The target is the bacterial flagellar protein FlaF.

Target sequence: MQEATDAYTKVGKITRTPRDLEASLLLKAASQLQSIKDNWGSESEKLEEALLYNRKLWTIFMSTITQADNPMPIDVKNNIASLGAFVLHQTLVVQNGPGTSDMLTSLISINRELAAGLHASAA

Starting minibinder sequence: SARERLARTMERLRVNLEGLLRFFKRRLREAQREGGGEAREEAAFVARLIRAVKIALGVVRQQEREVAA

Folding the sequences together gives this model.
């Protein structure tokens, strides 16, 4: 029994959202940002909402991963938190700067990579 | 100053992301050596995380160069 290494997966199966839902939310956030990138300048009001959606999603995701009852080793939790910290930092950079469509690319790509990883581990 | 605080924030992010990249590369090698279904799934997930971290590092490093200019 690999209880220590699979405890997060067990909690997810028993009490929490399946990985497909997490991946779907990341892809939805990426899709909203992609639409704005593709229609830059005409969808500026949608940019603020899409950035806030992505920020809220990552805040929840980081909170879930770093909870004290999550049995992952503390160095793993701290290391994953660094990626979330980048997402939050980049969100603020986009919100507060002159903004170019290229600035959305990293947020879109990171969400898509994570979603793809979550689908692969669900299989 | 605001510029100095931004530079320190980006340096901290870069250092932490570099550590994360080293950690995930080590985890990938470990998972590949273990073999089996669970190890293969972990390797696939960690490879995606490595790509995400590399994207983040590229952005942070570019921002550091812009602040230094």
């Amino acid at each position: 029994m690999q209880e220590a290494t699979d405890a997060y997966t067990k909690v997810g199966k028993i009490t929490r959202t399946p990985r497909d839902l997490e991946a779907s939310l990341l892809l939805k956030a990426a899709s909203q940002l992609q639409s704005i990138k593709d229609n830059w300048g005409s969808e500026s009001e949608k940019l603020e909402e899409a950035l806030l959606y992505n920020r809220k999603l990552w805040t929840i995701f980081m909170s879930t991963i770093t909870q004290a009852d999550n049995p992952m080793p503390i160095d793993v939790k701290n290391n994953i938190a660094s990626l979330g910290a980048f997402v939050l930092h980049q969100t603020l950079v986009v919100q507060n700067g002159p903004g170019t469509s290229d600035m959305l690319t990293s947020l879109i790509s990171i969400n898509r990579e994570l979603a793809a990883g979550l689908h692969a581990s669900a299989a | 100053s605001a510029r100095e605080r931004l530079a320190r924030t980006m340096e901290r992010l870069r250092v932490n992301l570099e550590g994360l990249l080293r950690f995930f590369k080590r985890r990938l090698r470990e998972a590949q050596r273990e073999g089996g279904g669970e190890a293969r799934e972990e390797a696939a997930f960690v490879a995606r995380l490595i790509r995400a971290v590399k994207i983040a590092l590229g952005v942070v490093r570019q921002q550091e160069r812009e602040v230094a200019a």

All structures and binding effects here are model predictions, so experiments might show something different.

## Candidate 1

Glu41→Leu + Ala52→Leu alters the second helix of the starting binder, our first template. Glu41 grazes the target's Ser121 and Ala123, while Ala52 rests against its Ile110. The modelled interface deteriorates sharply, and no reliable binding pose emerges. Leucine may be too large for alanine's place, although either substitution could be responsible.

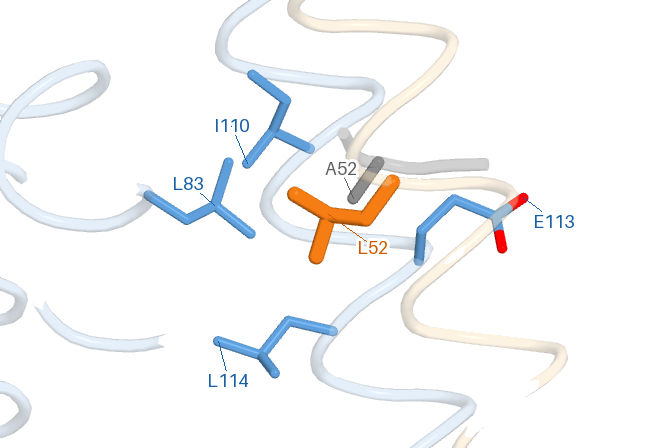
Ala52→Leu beside target Leu83, Ile110 and Leu114, with the old side chain gray, the new one orange and target residues blue. Throughout, dashed lines are the polar contacts of just the one model drawn; only those that persist from model to model count as bonds in the text.

## Candidate 2

Next comes Asn16→Ser + Phe45→Ser + Ala52→Leu + Val59→Ser. On FlaF, Asn16 brushes Ser82, Phe45 covers Gly117 and Leu118, Ala52 meets Ile110, and Val59 meets Phe86. Again the modelled interface deteriorates badly, leaving the binder's placement uncertain. Crowding at 52 and the loss of two hydrophobic side chains are both plausible causes.

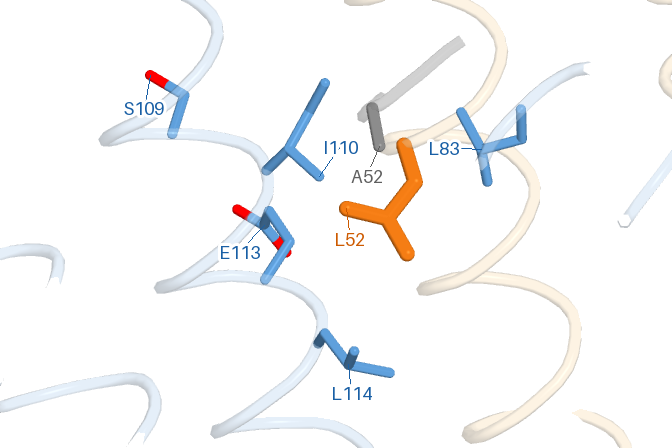
Ala52→Leu among target Leu83, Ser109, Ile110, Glu113 and Leu114.

## Candidate 3

Glu41→Arg reverses the charge of a residue that only just reaches the target's Ser121 and Ala123. The modelled interface improves greatly, and this becomes the template. Arg41 packs against both residues, perhaps helped by its longer reach. Elsewhere, Phe23 gains target Asp75 and Phe45 gains target Ser121, while Leu17 loosens from target Ser82.

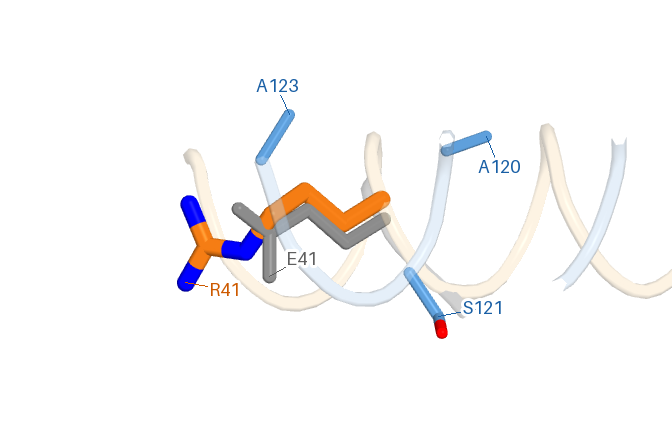
Glu41→Arg near target Ala120, Ser121 and Ala123.

## Candidate 4

Leu20→His + Ala52→Phe introduces rings where the binder meets FlaF's Asn79 and Ile110, respectively. The result is a severe deterioration of the modelled interface. With no dependable pose, new contacts cannot be read, but bulk at 52 is again a suspect.

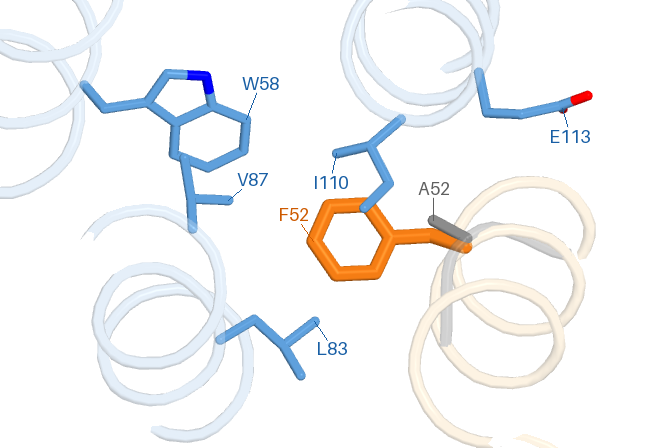
Ala52→Phe with target Trp58, Leu83, Val87, Ile110 and Glu113.

## Candidate 5

Leu17→Val + Leu20→Ala shortens two side chains on the binder's first helix. Leu17 skims the target's Ser82, and Leu20 lies against its Asn79. The modelled interface improves markedly, so both substitutions enter the template.

Val17 and Ala20 keep those same contacts, while binder Met10 and Arg27 now reach target His89 and Val76, respectively. Smaller side chains may let the whole helix settle closer, though the pair leaves individual credit open.

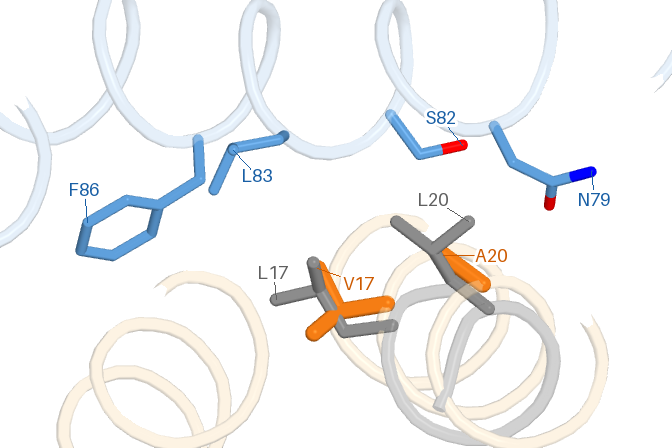
Leu17→Val + Leu20→Ala facing target Asn79, Ser82, Leu83 and Phe86.

## Candidate 6

Ala52→His replaces a methyl group tucked against the target's Leu83 and Ile110. This alone makes the modelled interface deteriorate drastically, with no convincing pose. The site probably has room for little more than alanine, which would also account for the leucine and phenylalanine results.

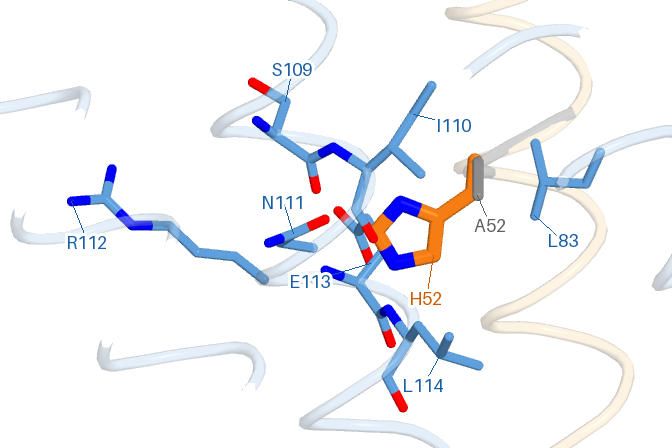
Ala52→His, laid onto the template's pose, among target Leu83, Ile110, Glu113 and Leu114.

## Candidate 7

This candidate carries Asn16→His + Ala20→Leu + Val53→Met + Gln63→Lys. Asn16 and Val53 lightly touch target Ser82 and Leu83, respectively; Ala20 meets target Asn79; and Gln63 hydrogen-bonds to target His89 and Gln90. The modelled interface deteriorates steeply, and the pose becomes unreliable. Restoring leucine at 20 may push the first helix away, but the other substitutions could contribute too.

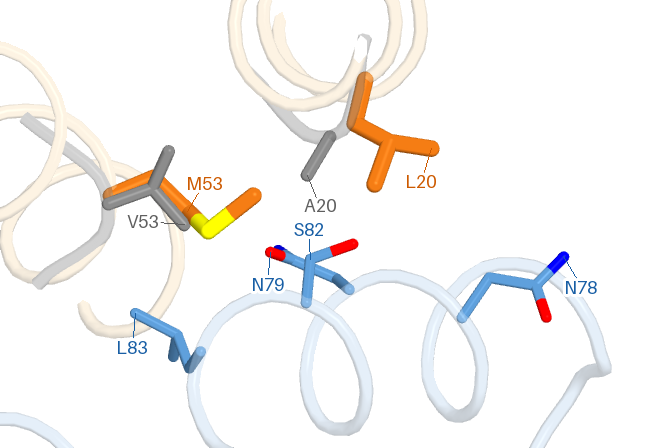
Ala20→Leu + Val53→Met near target Asn78, Asn79, Ser82 and Leu83.

## Candidate 8

In Ala20→Ser + Phe23→Gln + Phe24→Met + Ile55→Val, the first three original residues all touch FlaF's Asn79. Phe23 also covers its Asp75 and Val76, Phe24 its Ile80, and Ile55 sits on its Ser106, Ser109 and Ile110. The modelled interface holds about steady, and the template stays.

Ser20 hydrogen-bonds to target Asn79, Gln23 and Met24 both touch target Asp75, and Val55 keeps isoleucine's partners. Binder Arg27 gains a salt bridge to target Asp75 as binder Arg51 loses one to target Glu113, so gains may offset losses.

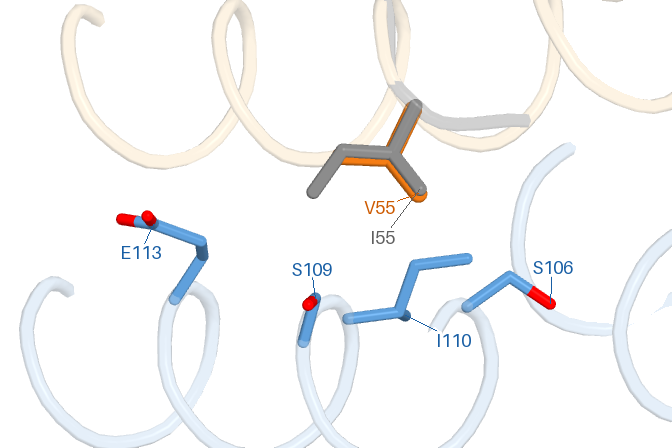
Ile55→Val against target Ser106, Ser109, Ile110 and Glu113.

## Candidate 9

Phe23→Ser + Phe45→Leu removes two aromatic rings. Phe23 lies over the target's Asp75, Val76 and Asn79, and Phe45 over its Met72, Ile80, Gly117, Leu118 and Ser121. The modelled interface is essentially unchanged, so neither substitution is kept.

Ser23 hydrogen-bonds to target Asn79, Leu45 retains target Gly117 and Leu118, and Arg27 again pairs with target Asp75. These polar contacts may compensate for the reduced packing.

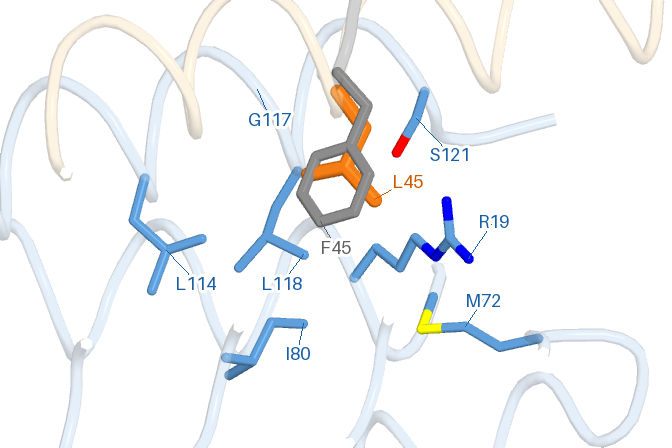
Phe45→Leu with target Met72, Ile80, Gly117, Leu118 and Ser121.

## Candidate 10

Phe23→Gln + Phe24→Trp changes neighbours that together cover FlaF's Asp75, Val76, Asn79 and Ile80. Here the modelled interface deteriorates heavily. Gln23 keeps only target Asn79, while Trp24 touches target Val76, Asn79 and Ile80, contacts that hardly explain the drop. Since Gln23 is tolerated in candidate 8, tryptophan's bulk is the likelier cause.

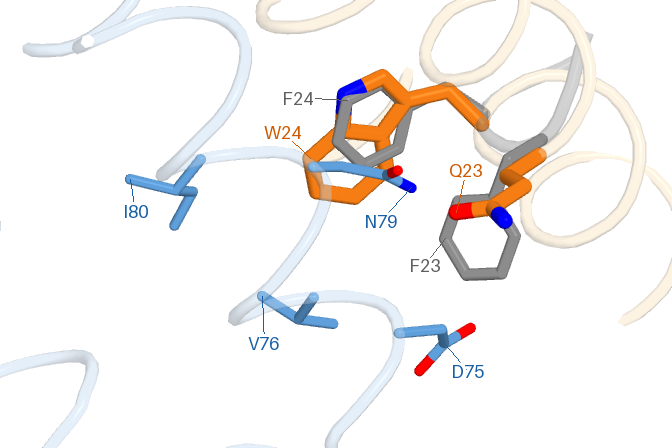
Phe23→Gln + Phe24→Trp over target Asp75, Val76, Asn79 and Ile80.

## Candidate 11

Phe45→Leu now appears alone, replacing the ring that spans from the target's Met72 and Ile80 to its Ser121. The modelled interface fares much as before, and the template stands. Leu45 holds only target Gly117 and Leu118, and Arg27 slips off target Val76. A medium-sized hydrophobic side chain apparently suffices at 45.

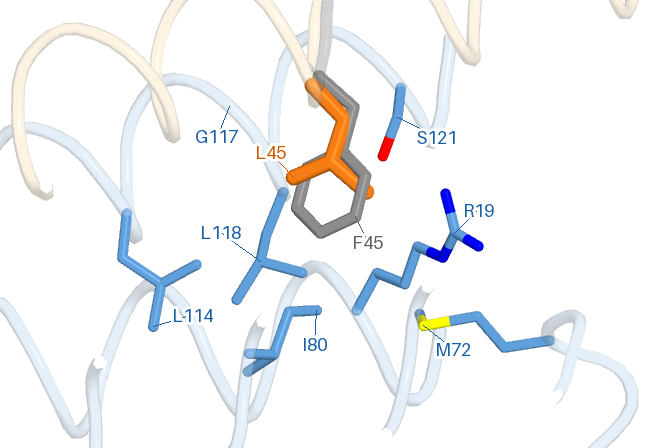
Phe45→Leu beside target Met72, Ile80, Leu114, Gly117 and Leu118.

## Candidate 12

The substitutions are Arg12→Glu + Phe23→Ser + Phe45→Leu + Arg48→His. Arg12 has no consistent partner, and the phenylalanines cover the patches around target Asn79 and Leu118. Arg48 forms a salt bridge with FlaF's Glu113 and lies along its Ala116 and Gly117. No clear change in the modelled interface follows, and nothing carries forward.

His48 keeps those neighbours but hydrogen-bonds to target Glu113, which may stand in for the salt bridge. Ser23 bonds to target Asn79, Leu45 stays around target Leu118, and Glu12 remains unengaged.

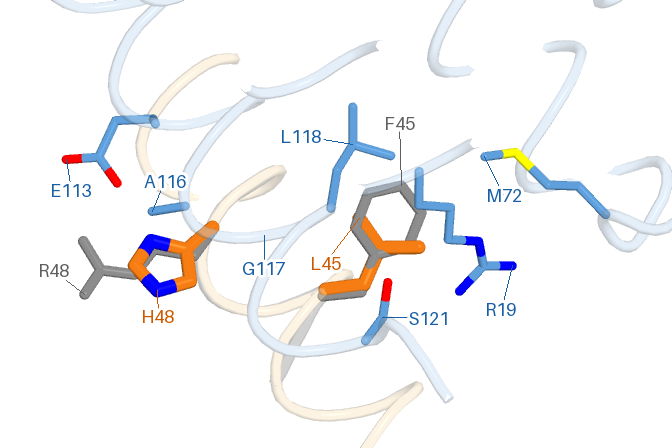
Phe45→Leu + Arg48→His along target Glu113, Ala116, Gly117 and Leu118.

## Candidate 13

Val17→Leu + Phe45→Leu lengthens a residue that grazes target Ser82 and trims the one over target Gly117 and Leu118. The modelled interface stays about level, leaving the template in place. Leu17 packs against target Ser82 and Leu45 against target Gly117, Leu118 and Ser121, but Met10 and Arg27 lose the contacts gained in candidate 5. Leucine's acceptability at 17 suggests that the earlier gain owes more to Ala20.

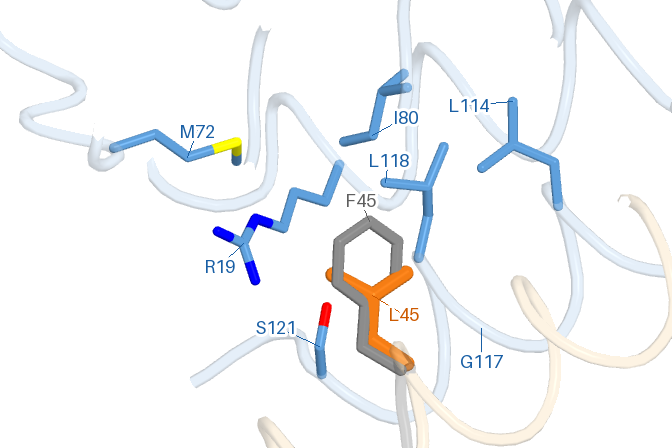
Phe45→Leu amid target Leu114, Gly117, Leu118 and Ser121.

## Candidate 14

Phe23→Ser + Phe24→Leu replaces both rings over the target's Asp75, Val76, Asn79 and Ile80. The modelled interface neither improves nor deteriorates appreciably, so the template is retained. Ser23 hydrogen-bonds to target Asn79, Leu24 leans on that same residue, and Arg27 bridges to target Asp75. This partly polar patch seems not to require aromatic partners.

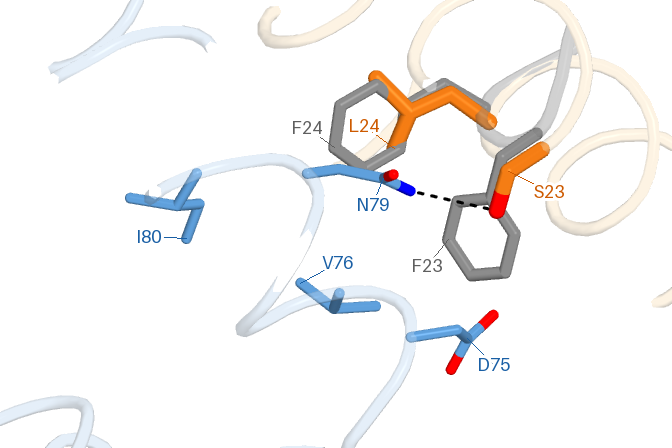
Phe23→Ser + Phe24→Leu opposite target Asp75, Val76, Asn79 and Ile80.

## Candidate 15

Met10→Leu + Val17→Leu + Phe23→Ser + Ala31→Tyr runs along the binder's first helix. On FlaF, Met10 touches His89, Val17 skims Ser82, and Phe23 covers Asp75, Val76 and Asn79; Ala31 makes no lasting contact. The modelled interface improves, and all four substitutions join the template.

Leu17 packs against target Ser82, Ser23 hydrogen-bonds to target Asn79, and Arg27 bridges to target Asp75. Leu10 and Tyr31 merely brush target His89 and Pro73, respectively. The firmer contacts also occur in neutral candidates, so they do not by themselves explain the gain, and no single substitution can be credited.

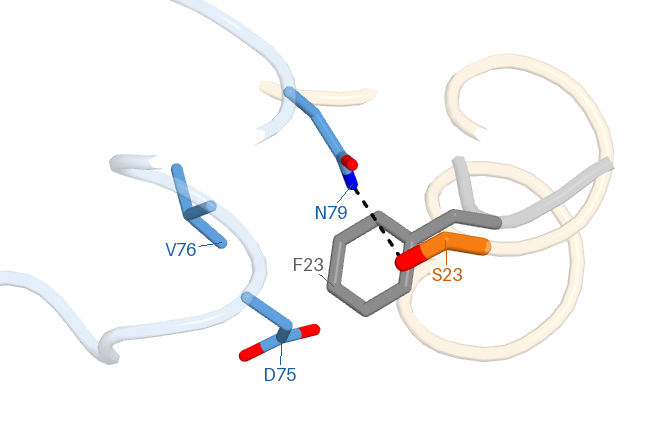
Phe23→Ser next to target Asp75, Val76 and Asn79.

## Candidate 16

With Phe24→Gln + Gln63→Ser, the binder exchanges a ring resting on target Val76 and Asn79 and an amide bonded to target His89 and Gln90. On balance the modelled interface is little changed, and the pair is not adopted. Gln24 keeps the ring's partners and hydrogen-bonds to the backbone and side chain of target Asp75. That may offset Ser63 falling out of contact and Ser23 losing its hydrogen bond.

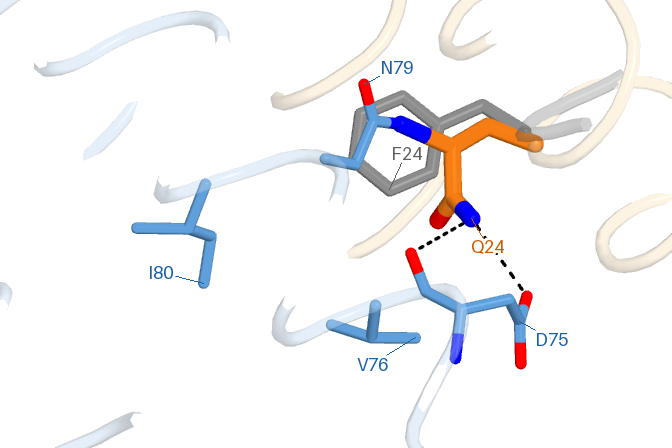
Phe24→Gln beside target Asp75, Val76, Asn79 and Ile80.

## Candidate 17

Phe24→Ile + Ala56→Val alters the residue on FlaF's Val76 and Asn79 and one on its Phe86. The modelled interface remains comparable, and the template is unchanged. Ile24 keeps target Val76, Val56 reaches target Ile110 as well as Phe86, and Ser23 loses its hydrogen bond. Position 56 seems to have room for modest growth.

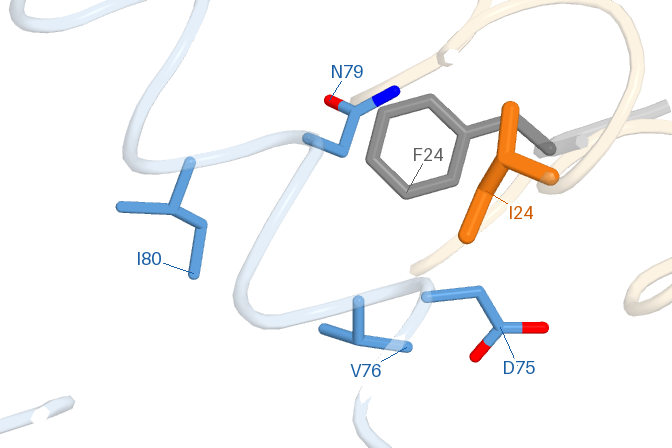
Phe24→Ile near target Asp75, Val76, Asn79 and Ile80.

## What the predictions favor

The best design is candidate 15: SARERLARTLERLRVNLEGALRSFKRRLREYQREGGGEARREAAFVARLIRAVKIALGVVRQQEREVAA

It differs from the start by Met10→Leu + Leu20→Ala + Phe23→Ser + Ala31→Tyr + Glu41→Arg. Its modelled interface is greatly improved and confidently predicted.

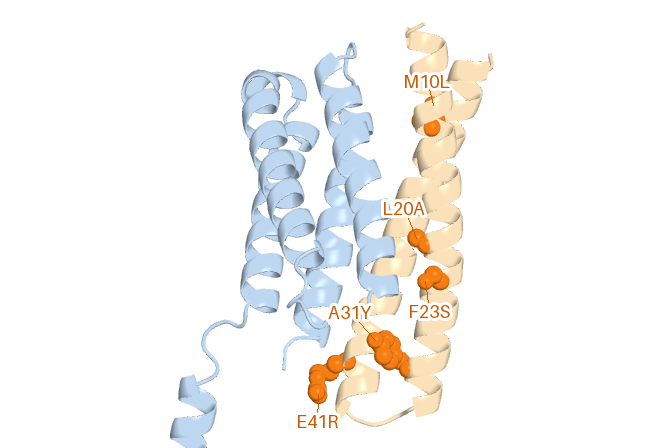
The final complex, with FlaF pale blue, the binder pale orange and side chains that differ from the start as orange spheres.

The predictions favor a binder whose second helix supplies a hydrophobic face. Phe45 covers the patch around target Gly117 and Leu118, Ala52 fits against target Leu83 and Ile110, and Ile55 also meets Ile110. Ala56, Val59 and Val60 gather around target Phe86. Position 52 should stay as small as alanine, whereas leucine at 45 and valine at 55 or 56 appear acceptable. Arginine is favored at 41, beside target Ser121. The salt bridges from Arg48 and Arg51 to target Glu113, and Gln63's hydrogen bonds, each seem dispensable when other contacts form.

On the first helix, the predictions favor a small residue at 20, facing target Asn79, while Leu13 and Leu17 add packing. Serine at 23 can hydrogen-bond to that asparagine and accompanies the Arg27 salt bridge to target Asp75. Position 24 accepts several medium-sized side chains. The clearest thing to avoid is bulk at 52, followed, less certainly, by large residues at 20 and tryptophan at 24.